# Side-chain recognition between a minibinder and a cupin

The target is a bacterial Cupin type-2 domain-containing protein.

Target sequence: MIKKAKDLPIDLEPNLKGGKDTVRIVNILQKNEMYGTGRLFGVSIIPPGGSIGQHTHVGDFETYYILKGKALVNDNGNICELGPGDMTQCKEGDFHSIENIGDVDLEYLAVILYSVKE

Starting binder sequence: NSKEKLFKIIDKIVDIVGEYQKKEGVPNVDLTAKNMRKQLKKLAKKLPPEELKKILIDFAYDNLKDNPELLERVKELIEKQ

In silico complex, binder last:
């Protein structure tokens, strides 16, 4: 399977999880292309001052890898500024939020996989 | 009491999500549903009802957003509590 960048589906998520502004999600894989292992494999794009509100992962976990911009992440109460090349993982059962604290679009890889831990 | 009602609603929500995932061909749904149920019940024991309702609404959105009719039915179940 090969997709060109212009053909990747984009979801618009206004006020996602009670956050600010609209998050764009560029789907590298659609959910039905993940073989049931997860529900998100894409690039999230958050405009300056935008955010995803605090939310809890149930039965899954989420990893961010920062590509561009500057983020303020709250990972289950641990607050940190992240830039390009930095990562964070919200573990199963934890909560997190992310805000663009820079002056350019924040772009990061986001992957959500289902938890199969006993 | 209201916690017992929430536990029954959690069971129903997880069953609905699991049946939807099975129809979509997702493997290992029984294992993921077991984990989802366990975690939601754990949260229900320690969180106020309003915080739990937000988590349940987010959970429903995350798993059912591609089926808006089913999502709205589940949101109604959550909001009646």
């Amino acid at each position: 399977m090969i997709k060109k960048a212009k053909d990747l589906p984009i979801d618009l998520e206004p006020n996602l999880k009670g956050g600010k502004d609209t998050v764009r999600i560029v789907n590298i894989l659609q959910k039905n292309e993940m073989y049931g292992t997860g529900r998100l494999f894409g690039v999230s794009i958050i405009p300056p001052g935008g955010s995803i509100g605090q939310h809890t992962h149930v039965g899954d976990f989420e990893t961010y890898y920062i590509l561009k911009g500057k983020a303020l992440v709250n990972d289950n109460g641990n607050i940190c500024e992240l830039g390009p090349g930095d990562m964070t993982q919200c573990k199963e059962g934890d909560f997190h939020s992310i805000e663009n604290i820079g002056d350019v679009d924040l772009e990061y890889l986001a992957v959500i996989l289902y938890s199969v831990k006993e | 009491n209201s916690k017992e009602k929430l536990f029954k609603i959690i069971d129903k929500i997880v069953d609905i999500v699991g049946e939807y995932q099975k129809k979509e061909g997702v493997p290992n749904v029984d294992l993921t549903a077991k984990n989802m149920r366990k975690q939601l019940k754990k949260l229900a024991k320690k969180l106020p009802p309003e915080e739990l309702k937000k988590i349940l609404i987010d959970f429903a959105y995350d798993n059912l957003k591609d089926n808006p009719e089913l999502l709205e039915r589940v949101k109604e179940l959550i909001e009646k509590q």

Every structure and binding effect described here is a computational prediction, not a measurement.

## 1. N35A + M36Y

Variant N35A + M36Y shows a predicted loss in affinity, so the starting design remains the current lead. On the binder's second helix, alanine cannot make the hydrogen bonds that N35 forms with the backbone of target S115 and K117. Position 36 also trades target Y114 for G59, and either change could be responsible.

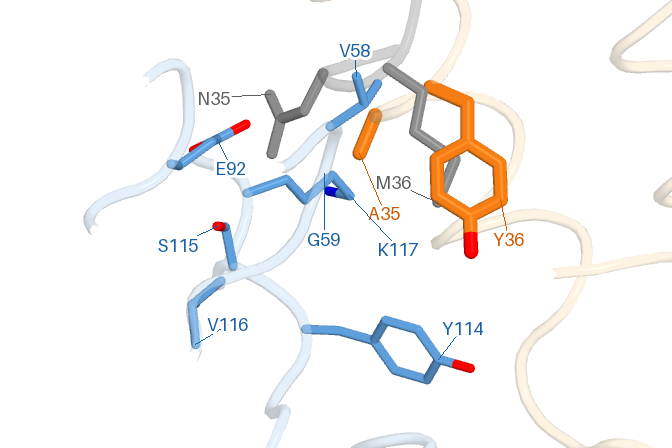
N35A + M36Y near target G59, Y114, S115 and K117, with old side chains gray, new ones orange and target residues blue. Only one of the repeated predictions is pictured each time, with dashes for its possible hydrogen bonds; the description keeps to bonds found in a majority of the models.

## 2. L31E + Y61E

The computed effect of L31E + Y61E, judged against the current lead, is a reduction in binding. Binder E31 only grazes target V116, where leucine packed. On the third helix, position 61 loses its hydrogen bond to target E13, an acid that is probably a poor neighbor for another carboxylate.

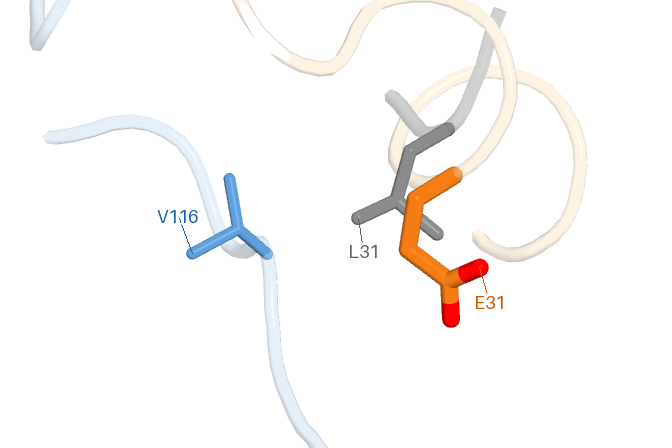
L31E beside target V116.

## 3. V26E + F59V

The binder with V26E + F59V is predicted to be weaker than the current lead. Loop position 26 leaves target G36 and forms a salt bridge with target K31, while binder V59 still meets target V58. The new charge pair may not repay the lost loop contact or the missing aromatic ring.

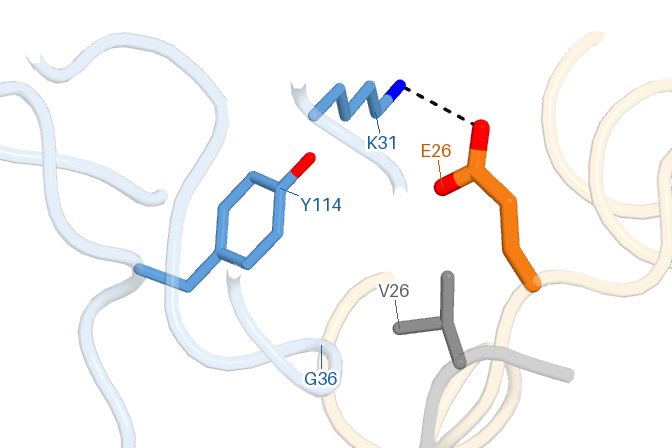
V26E with target K31, G36 and Y114.

## 4. L31Y + N35Q

Variant L31Y + N35Q loses modelled affinity. The tyrosine lies along target S115 through E118 and hydrogen-bonds to the backbone there, but glutamine gives up the backbone bonds of binder N35. Binder I55 also parts from target T56, so gains at one residue come with losses elsewhere.

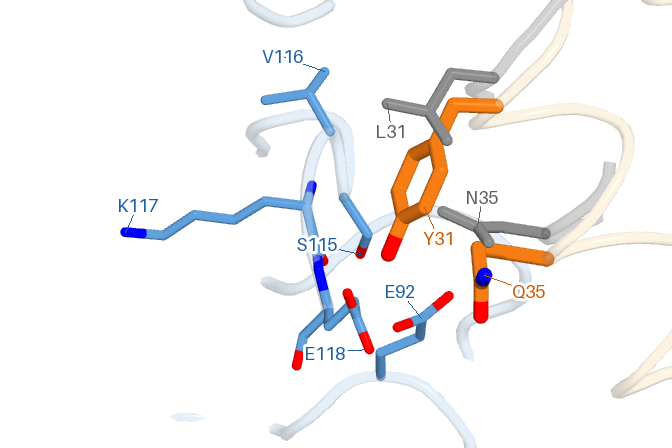
L31Y + N35Q with target E92 and S115 through E118.

## 5. L40V + D62Y

The predicted effect of L40V + D62Y is a large reduction in binding. In the current lead, L40 rests on target V58, and D62 forms salt bridges with target K17 and R39. Removing that negative charge is a plausible cause, but the variant cannot be placed reliably on the target, so its contacts are unknown.

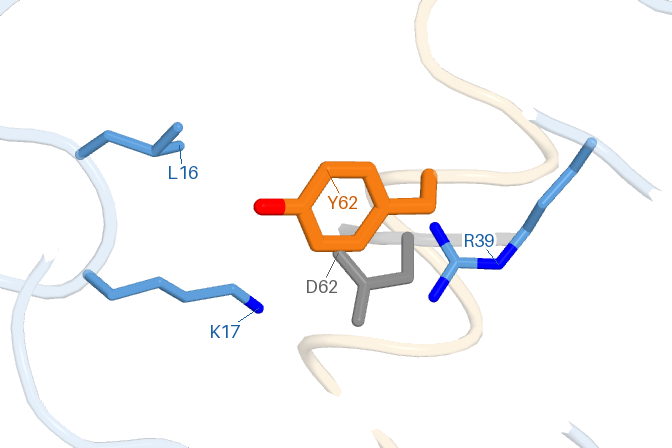
D62Y near target L16, K17 and R39.

## 6. P27R

The binder with P27R is predicted to be stronger and becomes the current lead. This loop residue gives up its packing on target Y35, stays against target G36, and gains a main-chain hydrogen bond to that glycine. Proline lacks a backbone NH, so the benefit may come from the backbone more than from arginine's charge. Nearby, binder V26, N28 and L31 gain contacts with target Y114, V116 and E118, respectively.

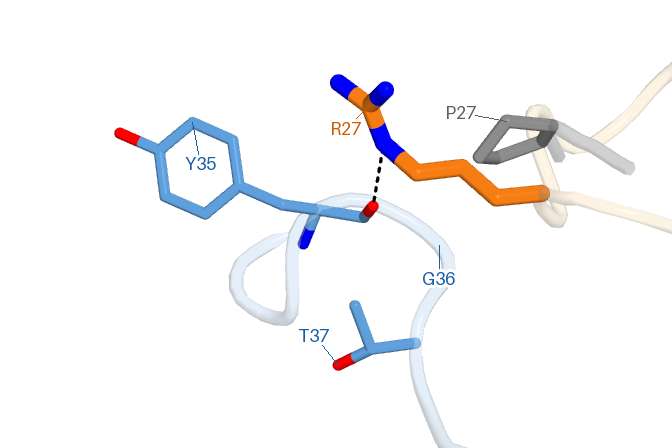
P27R beside target Y35, G36 and T37.

## 7. K54Q + D66E

Variant K54Q + D66E shows essentially no change in computed affinity and is not kept. Binder position 54 loses its hydrogen bond to the backbone of target Q54, which suggests that the bond is dispensable. Either acid at loop position 66 only brushes target K31.

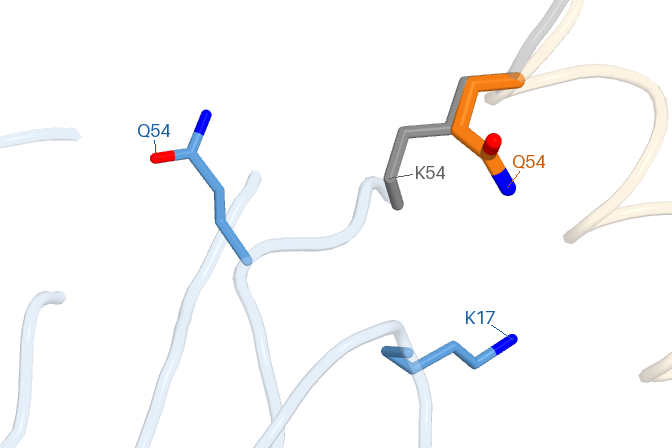
Binder mutation K54Q near target K17 and Q54.

## 8. L31K + Q39L

The modelled effect of L31K + Q39L on binding is an improvement, and both mutations pass into the current lead. Position 39 exchanges hydrogen bonds to target E92 and the G59 backbone for packing against target V58 and G93. Position 31 leaves target E118 and lightly touches V116. Nonpolar contact may help, as may a positive charge near the target's acidic end, but neither mutation can be credited alone.

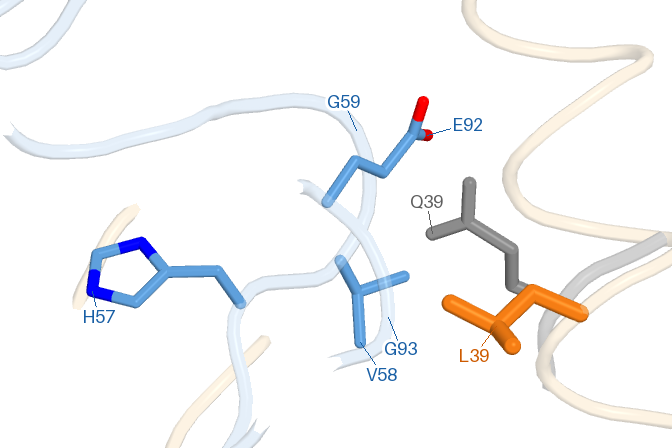
Q39L with target V58, G59, E92 and G93.

## 9. T32L + N35R

With T32L + N35R, the binder is expected to hold more tightly, and it becomes the current lead. Threonine packs only on target V116, whereas leucine also reaches G59 and Y114. Binder N35, by now only marginally in contact, gives way to an arginine that forms a salt bridge with target E92 and a hydrogen bond to the S115 backbone. Both longer side chains plausibly close gaps along the second helix. Binder K54 also gains a bond to the backbone of target K17.

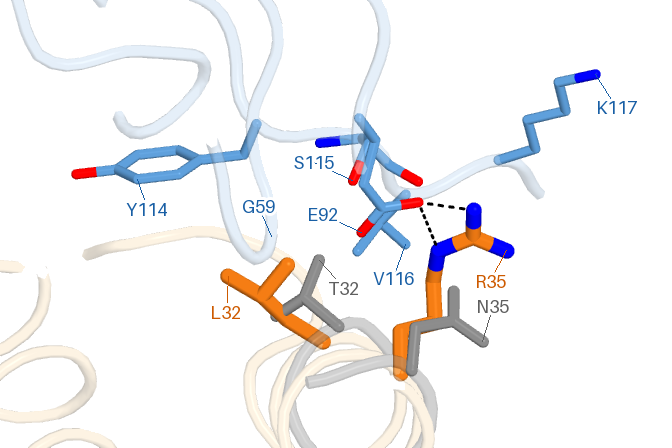
T32L + N35R with target G59, E92, Y114, S115 and V116.

## 10. Q21M + E24M

Variant Q21M + E24M leaves predicted affinity about the same and is not retained. On the first helix, M21 settles against target Y114, while position 24 loses its faint contact with target K31. These positions appear peripheral, although small opposing effects could be cancelling.

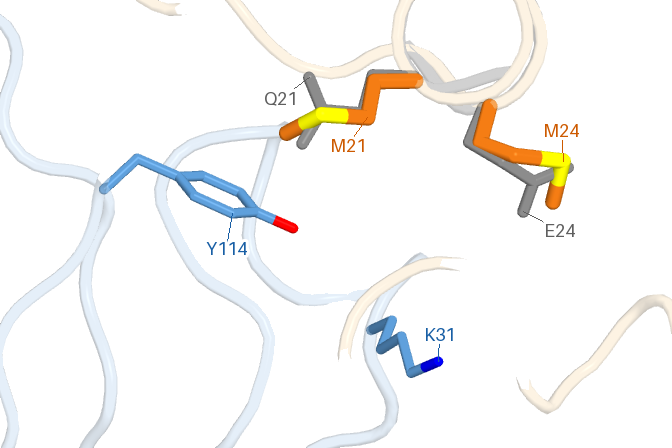
Q21M + E24M near target K31 and Y114.

## 11. R35W + F59I

Judged against the current lead, R35W + F59I reduces computed binding. Tryptophan leans on target K117 but forfeits arginine's links to target E92 and S115, and binder L32 loses target V116. The lost polar bonds are a likely cause, though binder I59, still against target V58, may also contribute.

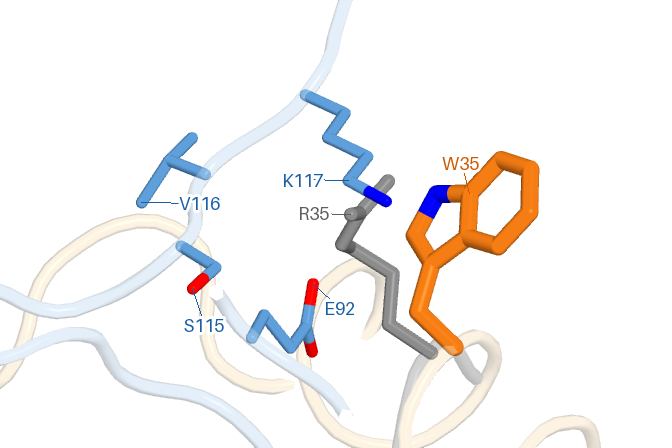
R35W with target E92, S115 and K117.

## 12. Y20F

The binder with Y20F is predicted to be comparable to the current lead, which stands. Neither ring makes lasting contact with the target from this first-helix position, so the hydroxyl seems to matter little.

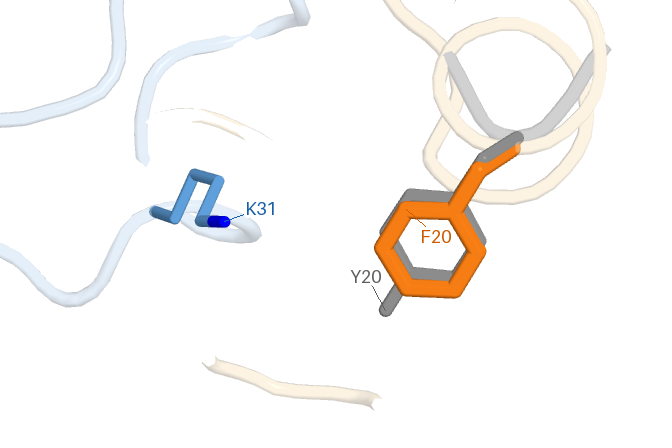
Y20F shown with target K31.

## 13. L39S

Variant L39S brings no appreciable change in modelled affinity, and leucine stays. Serine only skims target V58, E92 and G93, so leucine's packing here appears less important than its arrival in variant 8 might suggest.

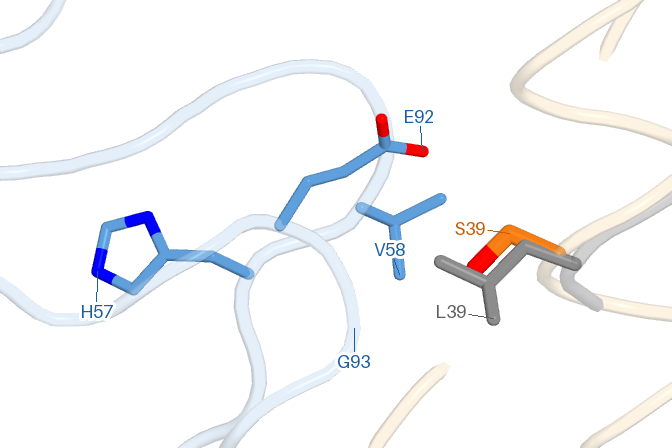
L39S near target V58, E92 and G93.

## 14. M36L

The expected effect of M36L on binding is a reduction. Both side chains sit against target V58 and G59, and the contacts do not explain the result. Binder K54 loses its bond to target K17, but that also happens in the neutral variants 10 and 13.

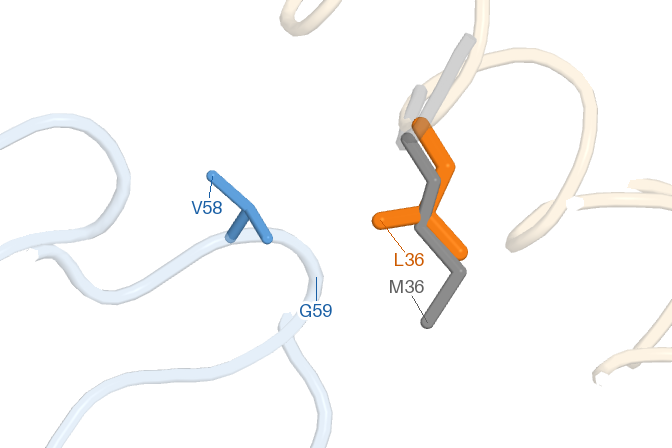
M36L beside target V58 and G59.

## 15. L39N

The binder with L39N roughly matches the current lead in predicted strength and does not replace it. Asparagine keeps contact with target V58 and hydrogen-bonds to target E92 and the G59 backbone, as the original glutamine does. This site seems to accept polar and nonpolar partners alike.

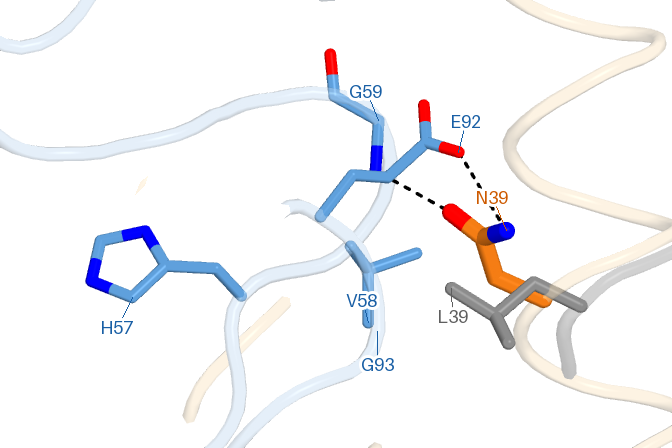
L39N with target V58, G59 and E92.

## 16. M36V

Variant M36V has about the same computed affinity, so methionine remains. Valine keeps target V58 but no longer reaches G59. Since valine is tolerated and leucine is not, shape may matter more here than the extent of contact.

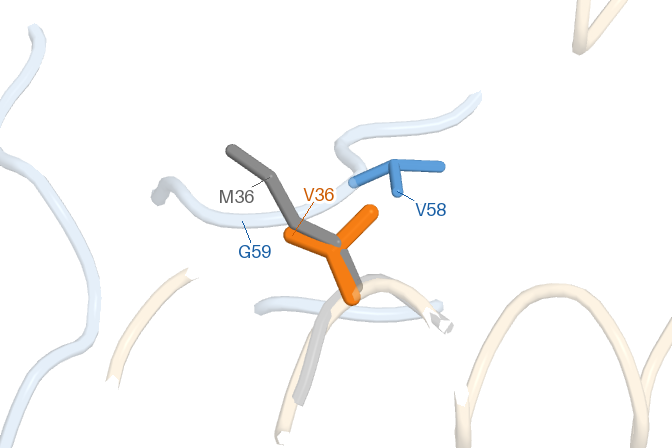
M36V beside target V58 and G59.

## 17. D62R

The predicted effect of D62R is a large reduction in binding. Arginine still lies against target K17 and R39, but it puts a positive charge where aspartate forms salt bridges with both. Binder K54 and Y61 lose contacts too, and a new bridge from binder D58 to target K17 does not compensate. This single mutation points to a strong charge preference at position 62.

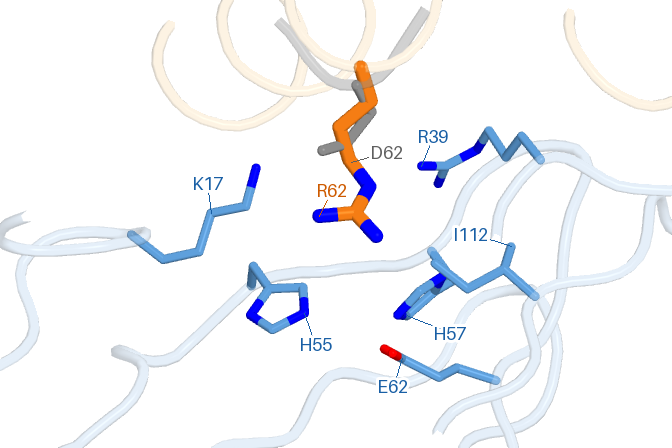
Binder mutation D62R among target K17, R39, H55 and H57.

## 18. V26M + D62Q

The binder with V26M + D62Q is modelled as far weaker than the current lead. Methionine preserves the contact with target Y114, although neighboring binder R27 loses its hold on target G36. Glutamine hydrogen-bonds to target R39 but forms no salt bridges. A neutral amide is probably a poor substitute for the acid, though the loop changes may share the blame.

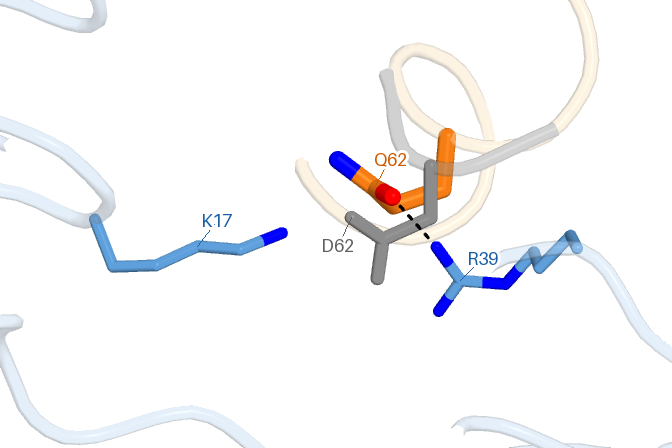
D62Q with target K17 and R39.

## 19. L32P + L43V

Variant L32P + L43V suffers a large loss in predicted affinity. Proline retains target V116 but loses G59 and Y114, and it may distort the second helix. Binder N28 also leaves target V116. Valine at position 43 drops a slight contact with target T56, and its share of the loss cannot be separated.

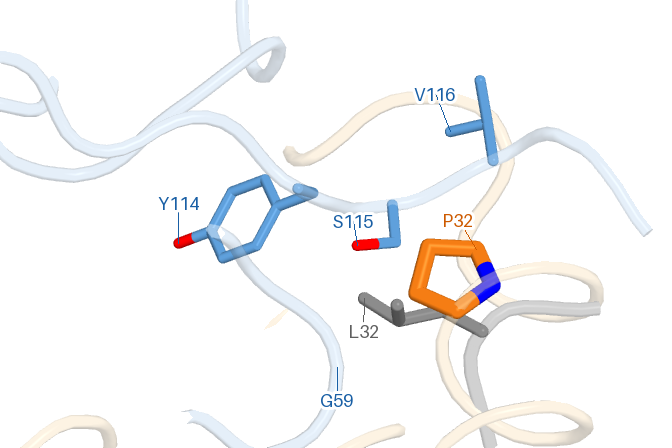
L32P near target G59, Y114 and V116.

## What this target wants from a binder

The best design is variant 9, which carries P27R + L31K + T32L + N35R + Q39L. It is predicted to bind far better than the start, with a confidently modelled interface.

Final sequence: NSKEKLFKIIDKIVDIVGEYQKKEGVRNVDKLAKRMRKLLKKLAKKLPPEELKKILIDFAYDNLKDNPELLERVKELIEKQ

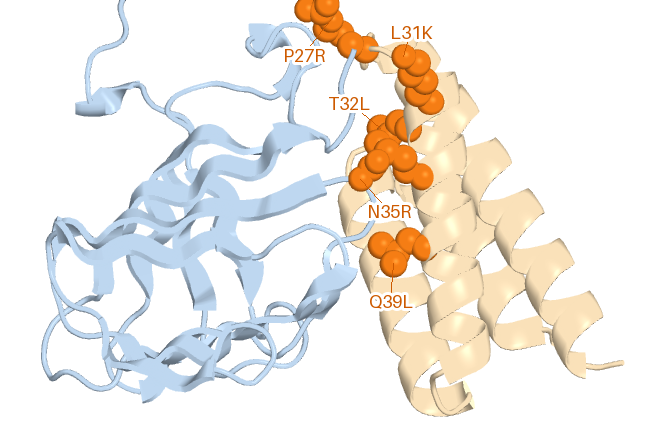
The final complex, with the target pale blue, the binder pale orange and side chains that differ from the start as orange spheres.

The predictions most clearly favor aspartate at binder position 62, facing target K17 and R39. Around it, binder Y61 and K65 pair with target E13, and binder D66 with target K31. Nonpolar binder residues M36, L40 and F59 gather around target V58, with valine also acceptable at 36.

On the second helix, the favored combination is leucine at 32, against target G59, Y114 and V116, with arginine at 35, reaching target E92 and S115. In the preceding loop, arginine at 27 outperforms proline, apparently through its backbone bond to target G36. Binder position 39 is permissive, accepting leucine, serine or asparagine, and lysine at 31 is supported only as part of a pair.

The predictions argue against a positive charge at 62 and leucine at 36. From paired mutations, and so less certainly, they also disfavor neutral residues at 62, proline at 32, loss of the polar bonds at 35 or 61, and smaller aliphatic residues in place of F59.